Designing an antibody Fv against an archaeal NusA-like factor

How does an antibody grip a surface that mixes flexible, positively charged lysines and arginines with exposed glycine backbone and a few aliphatic side chains? Each polar group it buries needs a partner to replace water. This is the problem posed by our site on the archaeal NusA-like transcription termination signal-binding factor. All structures and binding effects here are inferred by computation, not observed.

The target sequence: MEITGEDLKLINLFESVTGVIPSDMEAVEDGIVFLVDEANLGKAIGKKGANIQKLRTKLRKNVLVSKDGDDPEEFIRGFFNNIDILSFEIREAPGQKVAFIAVPDTQRGIAIGRAGIRVKAAKAFLKKKFGTDLMLKTRRVG

The starting Fv: VH: QITLKESGPTLVKPTQTLTLTCTFSGFSLSDAEVALSWIRQPPGKALEWLALIRGEYDNDNNPSLKSRLTVTKDTSKNQVVLTMTNMDPVDTATYYCARSYYFRGFDYWGQGTLVTVSS VL: DIQMTQSPSSLSTSVGDRVTITCRASQGIYINLAWYQQKPGKAPKLLIYEADSLQSGVASRFSGSGSGTDFTFTISSLQPEDVATYFCQQYMSDPWTFGQGTKLEIK

The two are predicted to dock like this:
Amino acid sequence: MEITGEDLKLINLFESVTGVIPSDMEAVEDGIVFLVDEANLGKAIGKKGANIQKLRTKLRKNVLVSKDGDDPEEFIRGFFNNIDILSFEIREAPGQKVAFIAVPDTQRGIAIGRAGIRVKAAKAFLKKKFGTDLMLKTRRVG
Amino acid sequence: QITLKESGPTLVKPTQTLTLTCTFSGFSLSDAEVALSWIRQPPGKALEWLALIRGEYDNDNNPSLKSRLTVTKDTSKNQVVLTMTNMDPVDTATYYCARSYYFRGFDYWGQGTLVTVSS
Amino acid sequence: DIQMTQSPSSLSTSVGDRVTITCRASQGIYINLAWYQQKPGKAPKLLIYEADSLQSGVASRFSGSGSGTDFTFTISSLQPEDVATYFCQQYMSDPWTFGQGTKLEIK
């Protein structure tokens, strides 16, 4: 993980508020996403989400905390925990790796998130962690 | 498929203790991002949040009701139980259990059960 | 407690009209606001969370906006099935609180 001086400040703030060291983070336009191990997710969120709200106040930005994962599929399913992943497929060619993910058309807004923060972070994490690009598709259900 | 259903008495007398059970399916309270709340609505009035439980991290009640509320869970039965002591006619309301994900409002609700407090 | 004040308390308008309902919080709640629809005898239905995010399965004619203390809920083109009471809810601070509701009717 490549860490800038600004990233280190954000990681230190996260730890000081939550008592948890994040396993990864991405700052995207209009938001910051921290990843934690599943065992630490409840502590990182805090009582009634208080840690998340405190971070949002201190940073004056939206803040999300999600589960980390050890491979592309585990990561995506944990990151999009409240979303039905209808299909997950990795297509590889020399020098190119793309994860194709389908979600219900009715859940597109949740997958994208406010100001696109969730999908932007997912793309950044997947590329950084696994060298994998993300193509998000919707599929009509029902 | 996520479902919630409230069960319990529909008529209680003043001073009695109300016990309501929420039976749910399609999610787990061991998920740190999921919470279950009790919410009531007196006839013709606004909703009032009563209590919340989230795994081992939250078990809180509305301060205005202080020690009248107890919320417990039985994860093996997918049940959450609300106990409310010293019922009064002003507590007449429809009682709901509802789920929230990542504290984003209540995305799934039970049908509700009307509880009337009357002599 | 954070008080949630809605305006108007009731509204009667025509099919196809644009409907606007406002919600004001007594303290800043950032984007921690939800909008619900409730029909008589039914449980509330979540429409909008995080002030402007559309809940799964909700029609695109519903939208929300705002942050801080002032929030707006809009139905772009009223349909007959939209007759209901609409209310906001903050989930920033304990206790979580709801607006008194806006009853929407069709002329």

Numbering runs sequentially along each chain. Binder residues are marked VH or VL, and unmarked residues are the target's. Each variant is compared with the parent sequence, the best design so far.

We begin in CDR-H2 with VH R54E and VH E56Y. The arginine hydrogen-bonds to the backbone of target G46, while the glutamate has no steady partner. The sequence containing both substitutions is predicted to bind more tightly and becomes the parent sequence. VH E54 bonds to the K48 backbone, and VH Y56 rests against G42 and K43. Removing a positive charge near lysines and covering glycine with a ring may both help.

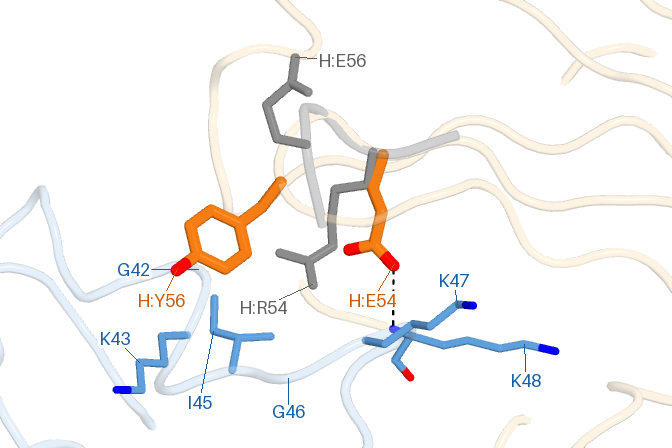
VH R54E and VH E56Y near target G42, K43 and K48, with old side chains gray, new ones orange and target residues blue. Only one of the repeated predictions is pictured each time, with dashes for its possible hydrogen bonds; the text counts only contacts that most of the models share.

Next come VH D58Y and VL N32Y. The aspartate grazes target K47, and the asparagine hydrogen-bonds to Q53 and R56. Should the binder carry both tyrosines, its predicted affinity falls sharply. No reliable pose emerges, so crowding by either ring is only a guess.

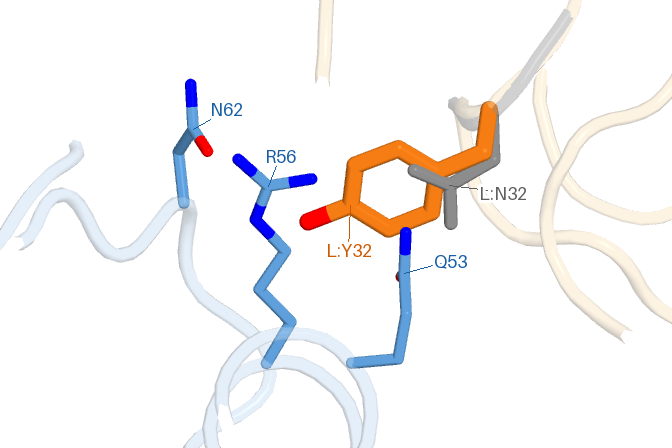
VL N32Y, overlaid on the parent pose, near target Q53, R56 and N62.

VH Y101T and VL M92I replace residues lying against target N82 and Q53, respectively. The prediction flags this pair as probably indistinguishable from the parent sequence, which stays. Isoleucine keeps the Q53 contact while threonine loses N82, suggesting that the ring is dispensable or that shifts elsewhere compensate.

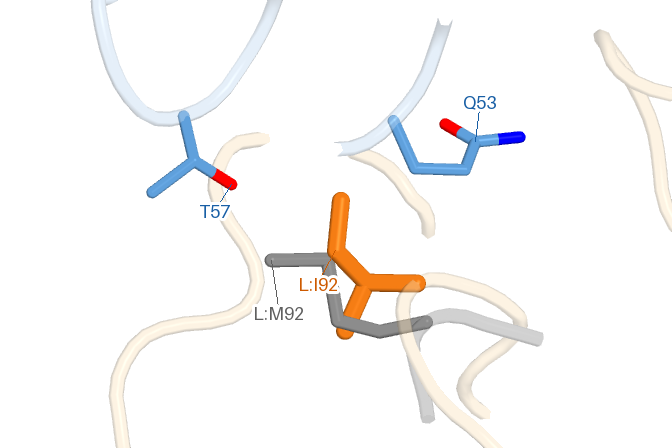
VL M92I beside target Q53 and T57.

VH Y102W enlarges a CDR-H3 tyrosine that nestles against target I45, L64 and V65 and hydrogen-bonds to the V65 backbone. Relative to the parent sequence, computed binding deteriorates greatly. The complex cannot be placed with confidence, but tryptophan is bulkier and lacks the hydroxyl, so it may spoil both fit and bond.

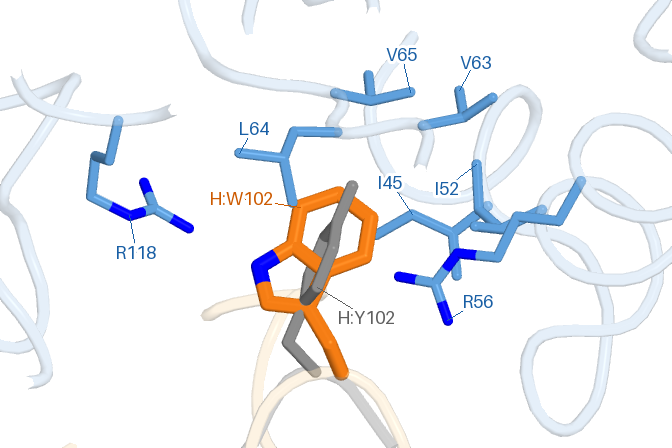
VH Y102W among target I45, L64 and V65.

In CDR-H1, VH E33Y replaces a glutamate that touches target L41 and hydrogen-bonds to N81. Think of it as a large downgrade to predicted binding. Losing the carboxylate may matter, though there is no dependable structure to consult.

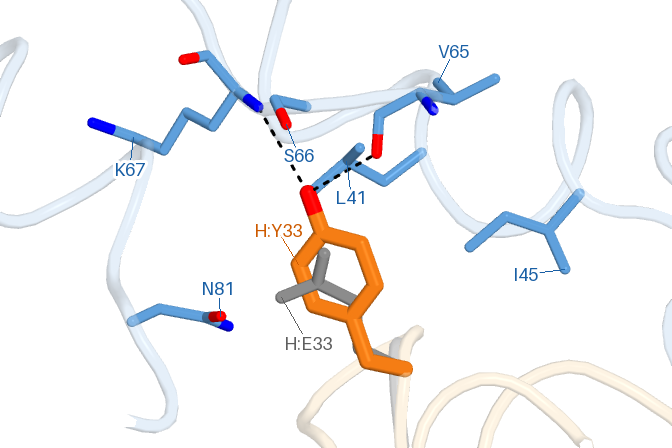
VH E33Y near target L41, V65 and N81.

Now combine VH A32S, VH G55S and VH Y56K. The alanine touches target L41, the glycine has no steady contact, and the tyrosine covers G42 and K43. This sequence is modelled to bind more loosely. VH S32 adds a bond to the G42 backbone and VH K56 keeps the tyrosine's neighbours, but contacts elsewhere disappear. Placing lysine beside K43 plausibly brings repulsion.

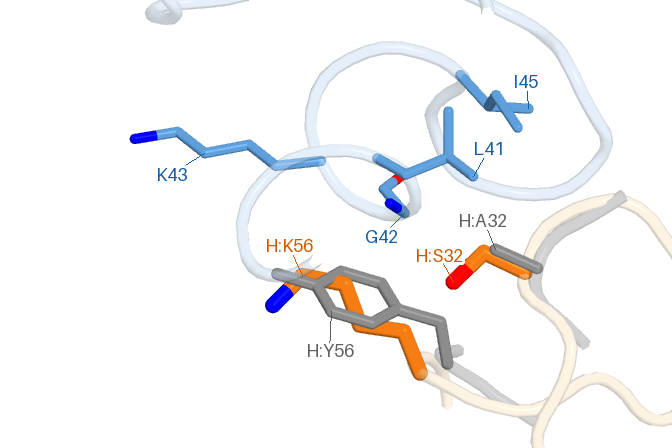
VH A32S and VH Y56K beside target L41, G42 and K43.

VH D31N and VH D58Q neutralize two aspartates, the first hydrogen-bonded to target N81 and the second brushing K47. With both amides, affinity is expected to fall. VH N31 loses its partner, although VH Y101 picks up a bond to N81, and VH Q58 remains peripheral. Less negative charge facing a basic site may be the cost.

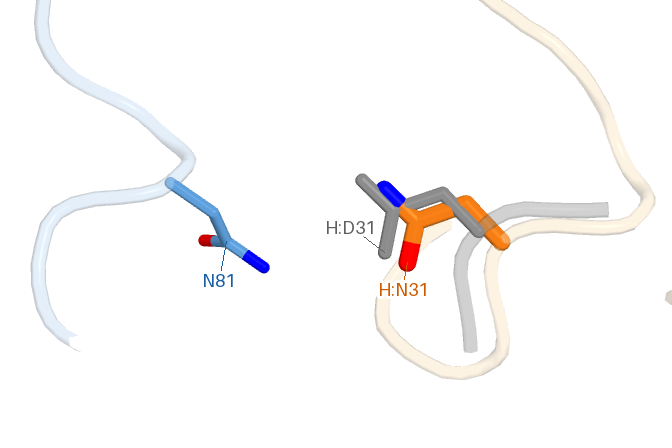
VH D31N beside target N81.

VH D31A removes the same N81 partner, now alongside VH Y57R. That tyrosine lies along target G42, G46 and K47 and bonds to the G42 backbone. The prediction marks this variant as probably far looser, and gives no trustworthy pose. Arginine could be unwelcome among lysines, but its effect cannot be separated from the alanine's.

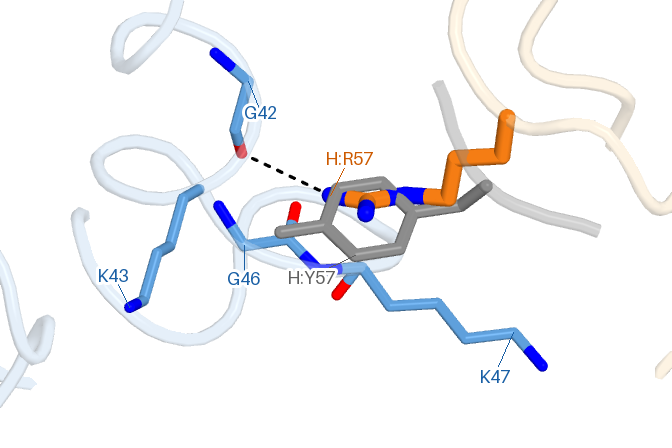
VH Y57R near target G42, K43, G46 and K47.

VH E54S and VH Y101S shorten the glutamate bonded to the target K48 backbone and the tyrosine against N82. Against the parent sequence, predicted binding deteriorates. Neither serine holds a steady contact. Since threonine was tolerated at VH 101 in an earlier pair, the missing glutamate is the likelier cause.

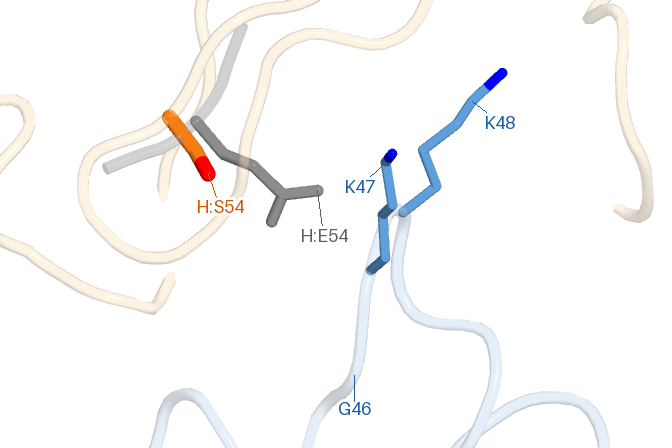
VH E54S beside target G46, K47 and K48.

Consider VH N59F, VH D60L and VL D52N. The asparagine only skims target K47, whereas the aspartates form salt bridges with K48 and R114, respectively. Read this set as a severe downgrade to modelled binding. Its geometry is uncertain, but giving up charge pairs in separate parts of the interface is a reasonable explanation.

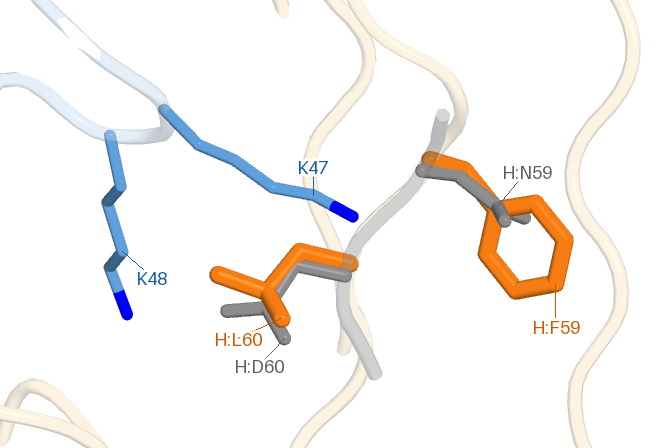
VH N59F and VH D60L near target K47 and K48.

Another variant joins VH G55S, VH F103L and VL D94G. The glycine has no steady partner, the phenylalanine contacts target I45, K48 and G49, and the aspartate forms a salt bridge with K48. The resulting sequence is predicted to bind far more tightly and becomes the parent sequence. VH L103 meets a different patch, the helical residues I52, Q53 and R56. VH S55 makes no lasting contact, and VL G94 hardly reaches K48. Leucine's fit against the helix may outweigh the lost salt bridge, or glycine may relax CDR-L3; neither is tested alone.

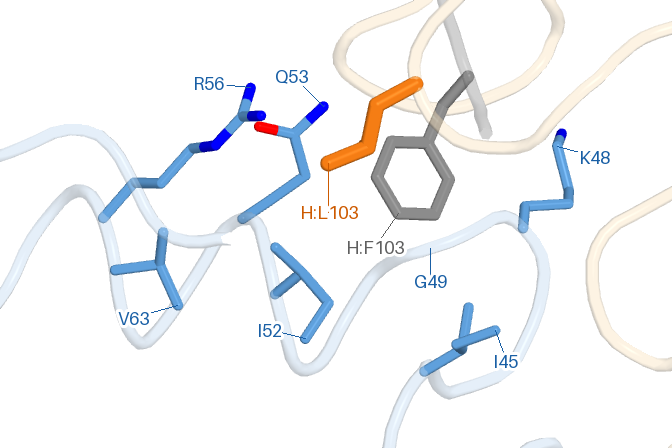
VH F103L among target I45, G49, I52, Q53 and R56.

In CDR-L2, VL E50Y replaces a glutamate that forms a salt bridge with target R56 and meets R114 through packing and a backbone hydrogen bond. Should tyrosine take its place, computed affinity drops steeply. The ring still touches R114 and hydrogen-bonds to R56, which suggests that a neutral contact cannot replace negative charge between these arginines.

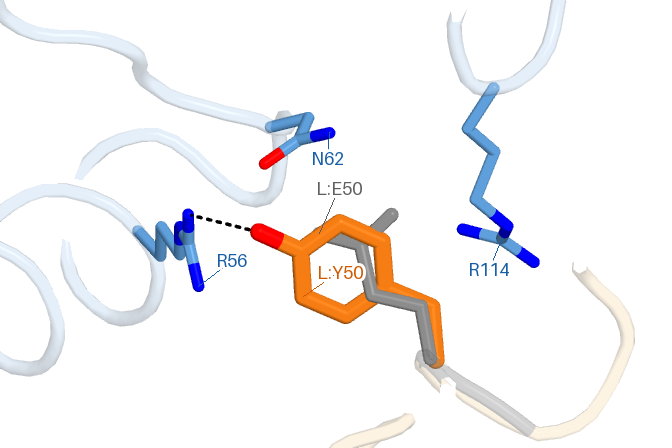
VL E50Y near target R56, N62 and R114.

Nearby, VL S53M lengthens a serine that scarcely reaches target R114. It is flagged as probably tighter in the prediction and joins the parent sequence. Methionine lies against G113 and R114, and this added packing apparently outweighs losses elsewhere. Those include the salt bridge from VL E50 to R56, so that bridge alone is unlikely to explain the previous result.

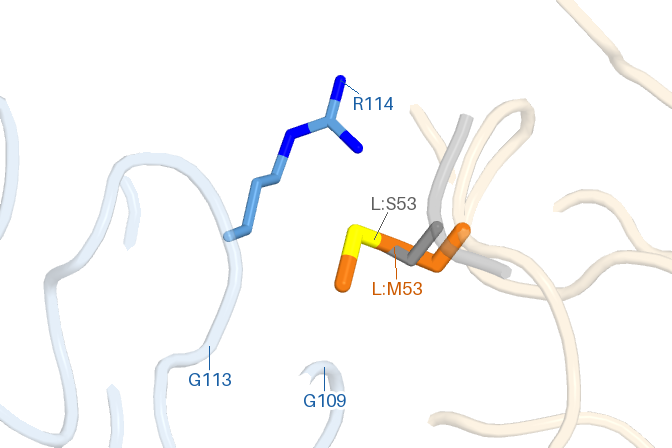
VL S53M beside target G109, G113 and R114.

VH E33Y returns with VH Y56K and VH Y57F. The glutamate contacts target L41 and N81, VH Y56 covers G42 and K43, and VH Y57 now bonds to the K43 backbone. Relative to the parent sequence, modelled binding weakens. This time VH Y33 finds a place against L41, I45 and N81 and bonds to the V65 backbone. However, VH K56 barely reaches G42, VH F57 lacks the bonding hydroxyl, and VH D31, VH D60 and VH R99 lose polar contacts. The new packing seemingly fails to repay these losses.

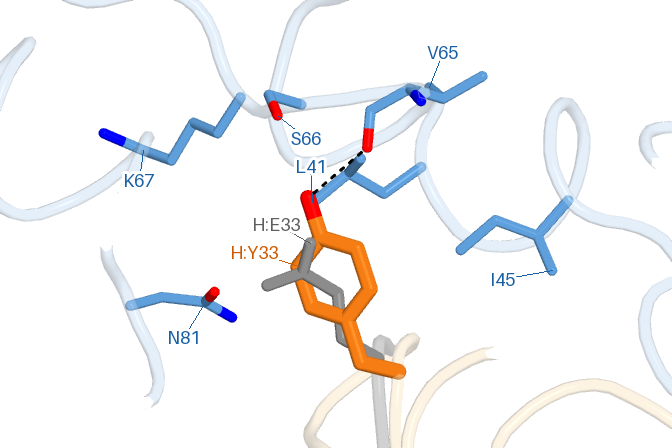
VH E33Y among target L41, I45, V65 and N81.

VH E54Y and VH L103F replace the glutamate bonded to the target K48 backbone and the leucine against G49, I52 and Q53. Think of the pair as a downgrade to predicted binding. VH Y54 leans on K47 without the backbone bond, and phenylalanine returns to I45, K48 and G49. Either change could be responsible.

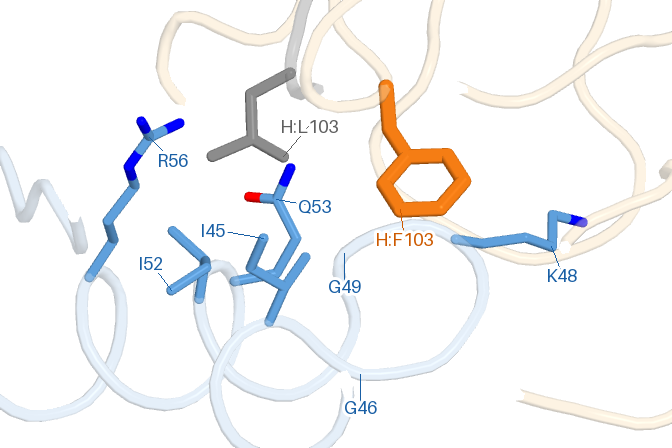
VH L103F near target I45, K48, G49 and I52.

The best design therefore carries VH R54E, VH G55S, VH E56Y, VH F103L, VL S53M and VL D94G. It is predicted to bind far better than the starting Fv, with a confidently modelled interface.

Its sequence: VH: QITLKESGPTLVKPTQTLTLTCTFSGFSLSDAEVALSWIRQPPGKALEWLALIESYYDNDNNPSLKSRLTVTKDTSKNQVVLTMTNMDPVDTATYYCARSYYLRGFDYWGQGTLVTVSS VL: DIQMTQSPSSLSTSVGDRVTITCRASQGIYINLAWYQQKPGKAPKLLIYEADMLQSGVASRFSGSGSGTDFTFTISSLQPEDVATYFCQQYMSGPWTFGQGTKLEIK

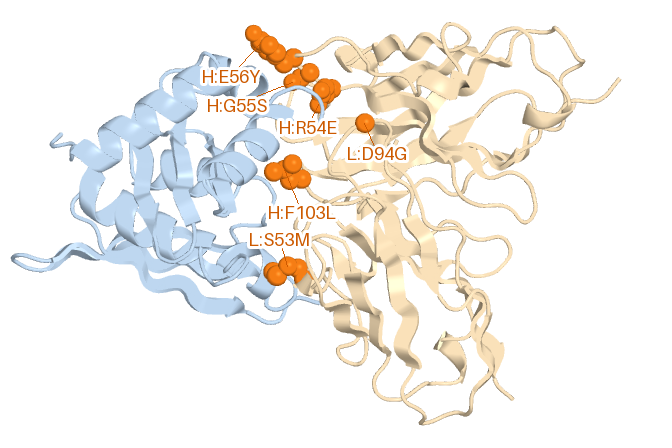
The final complex, with target pale blue, binder pale orange and side chains that differ from the start as orange spheres.

What does this target want? The predictions favor well-placed acids: VH E54 and VH D60 at the K47–K48 loop, VL E50 and VL D52 near R114, and VH D31 and VH E33 at N81. Not every charge pair is needed, as VL D94G suggests. They also favor tyrosines along exposed backbone, with VH Y56 and VH Y57 over the G42–K47 stretch and VH Y102 bonded to V65. Flexible nonpolar side chains suit VL 53, against G113 and R114, and probably VH 103, against I52 and Q53.

They argue against adding positive charge near the target's lysines, stripping the anchoring carboxylates, and introducing larger rings at VH 33, VH 102 or VL 50. Those three positions and VL 53 are tested by single substitutions; the other preferences come from combined changes and are less certain.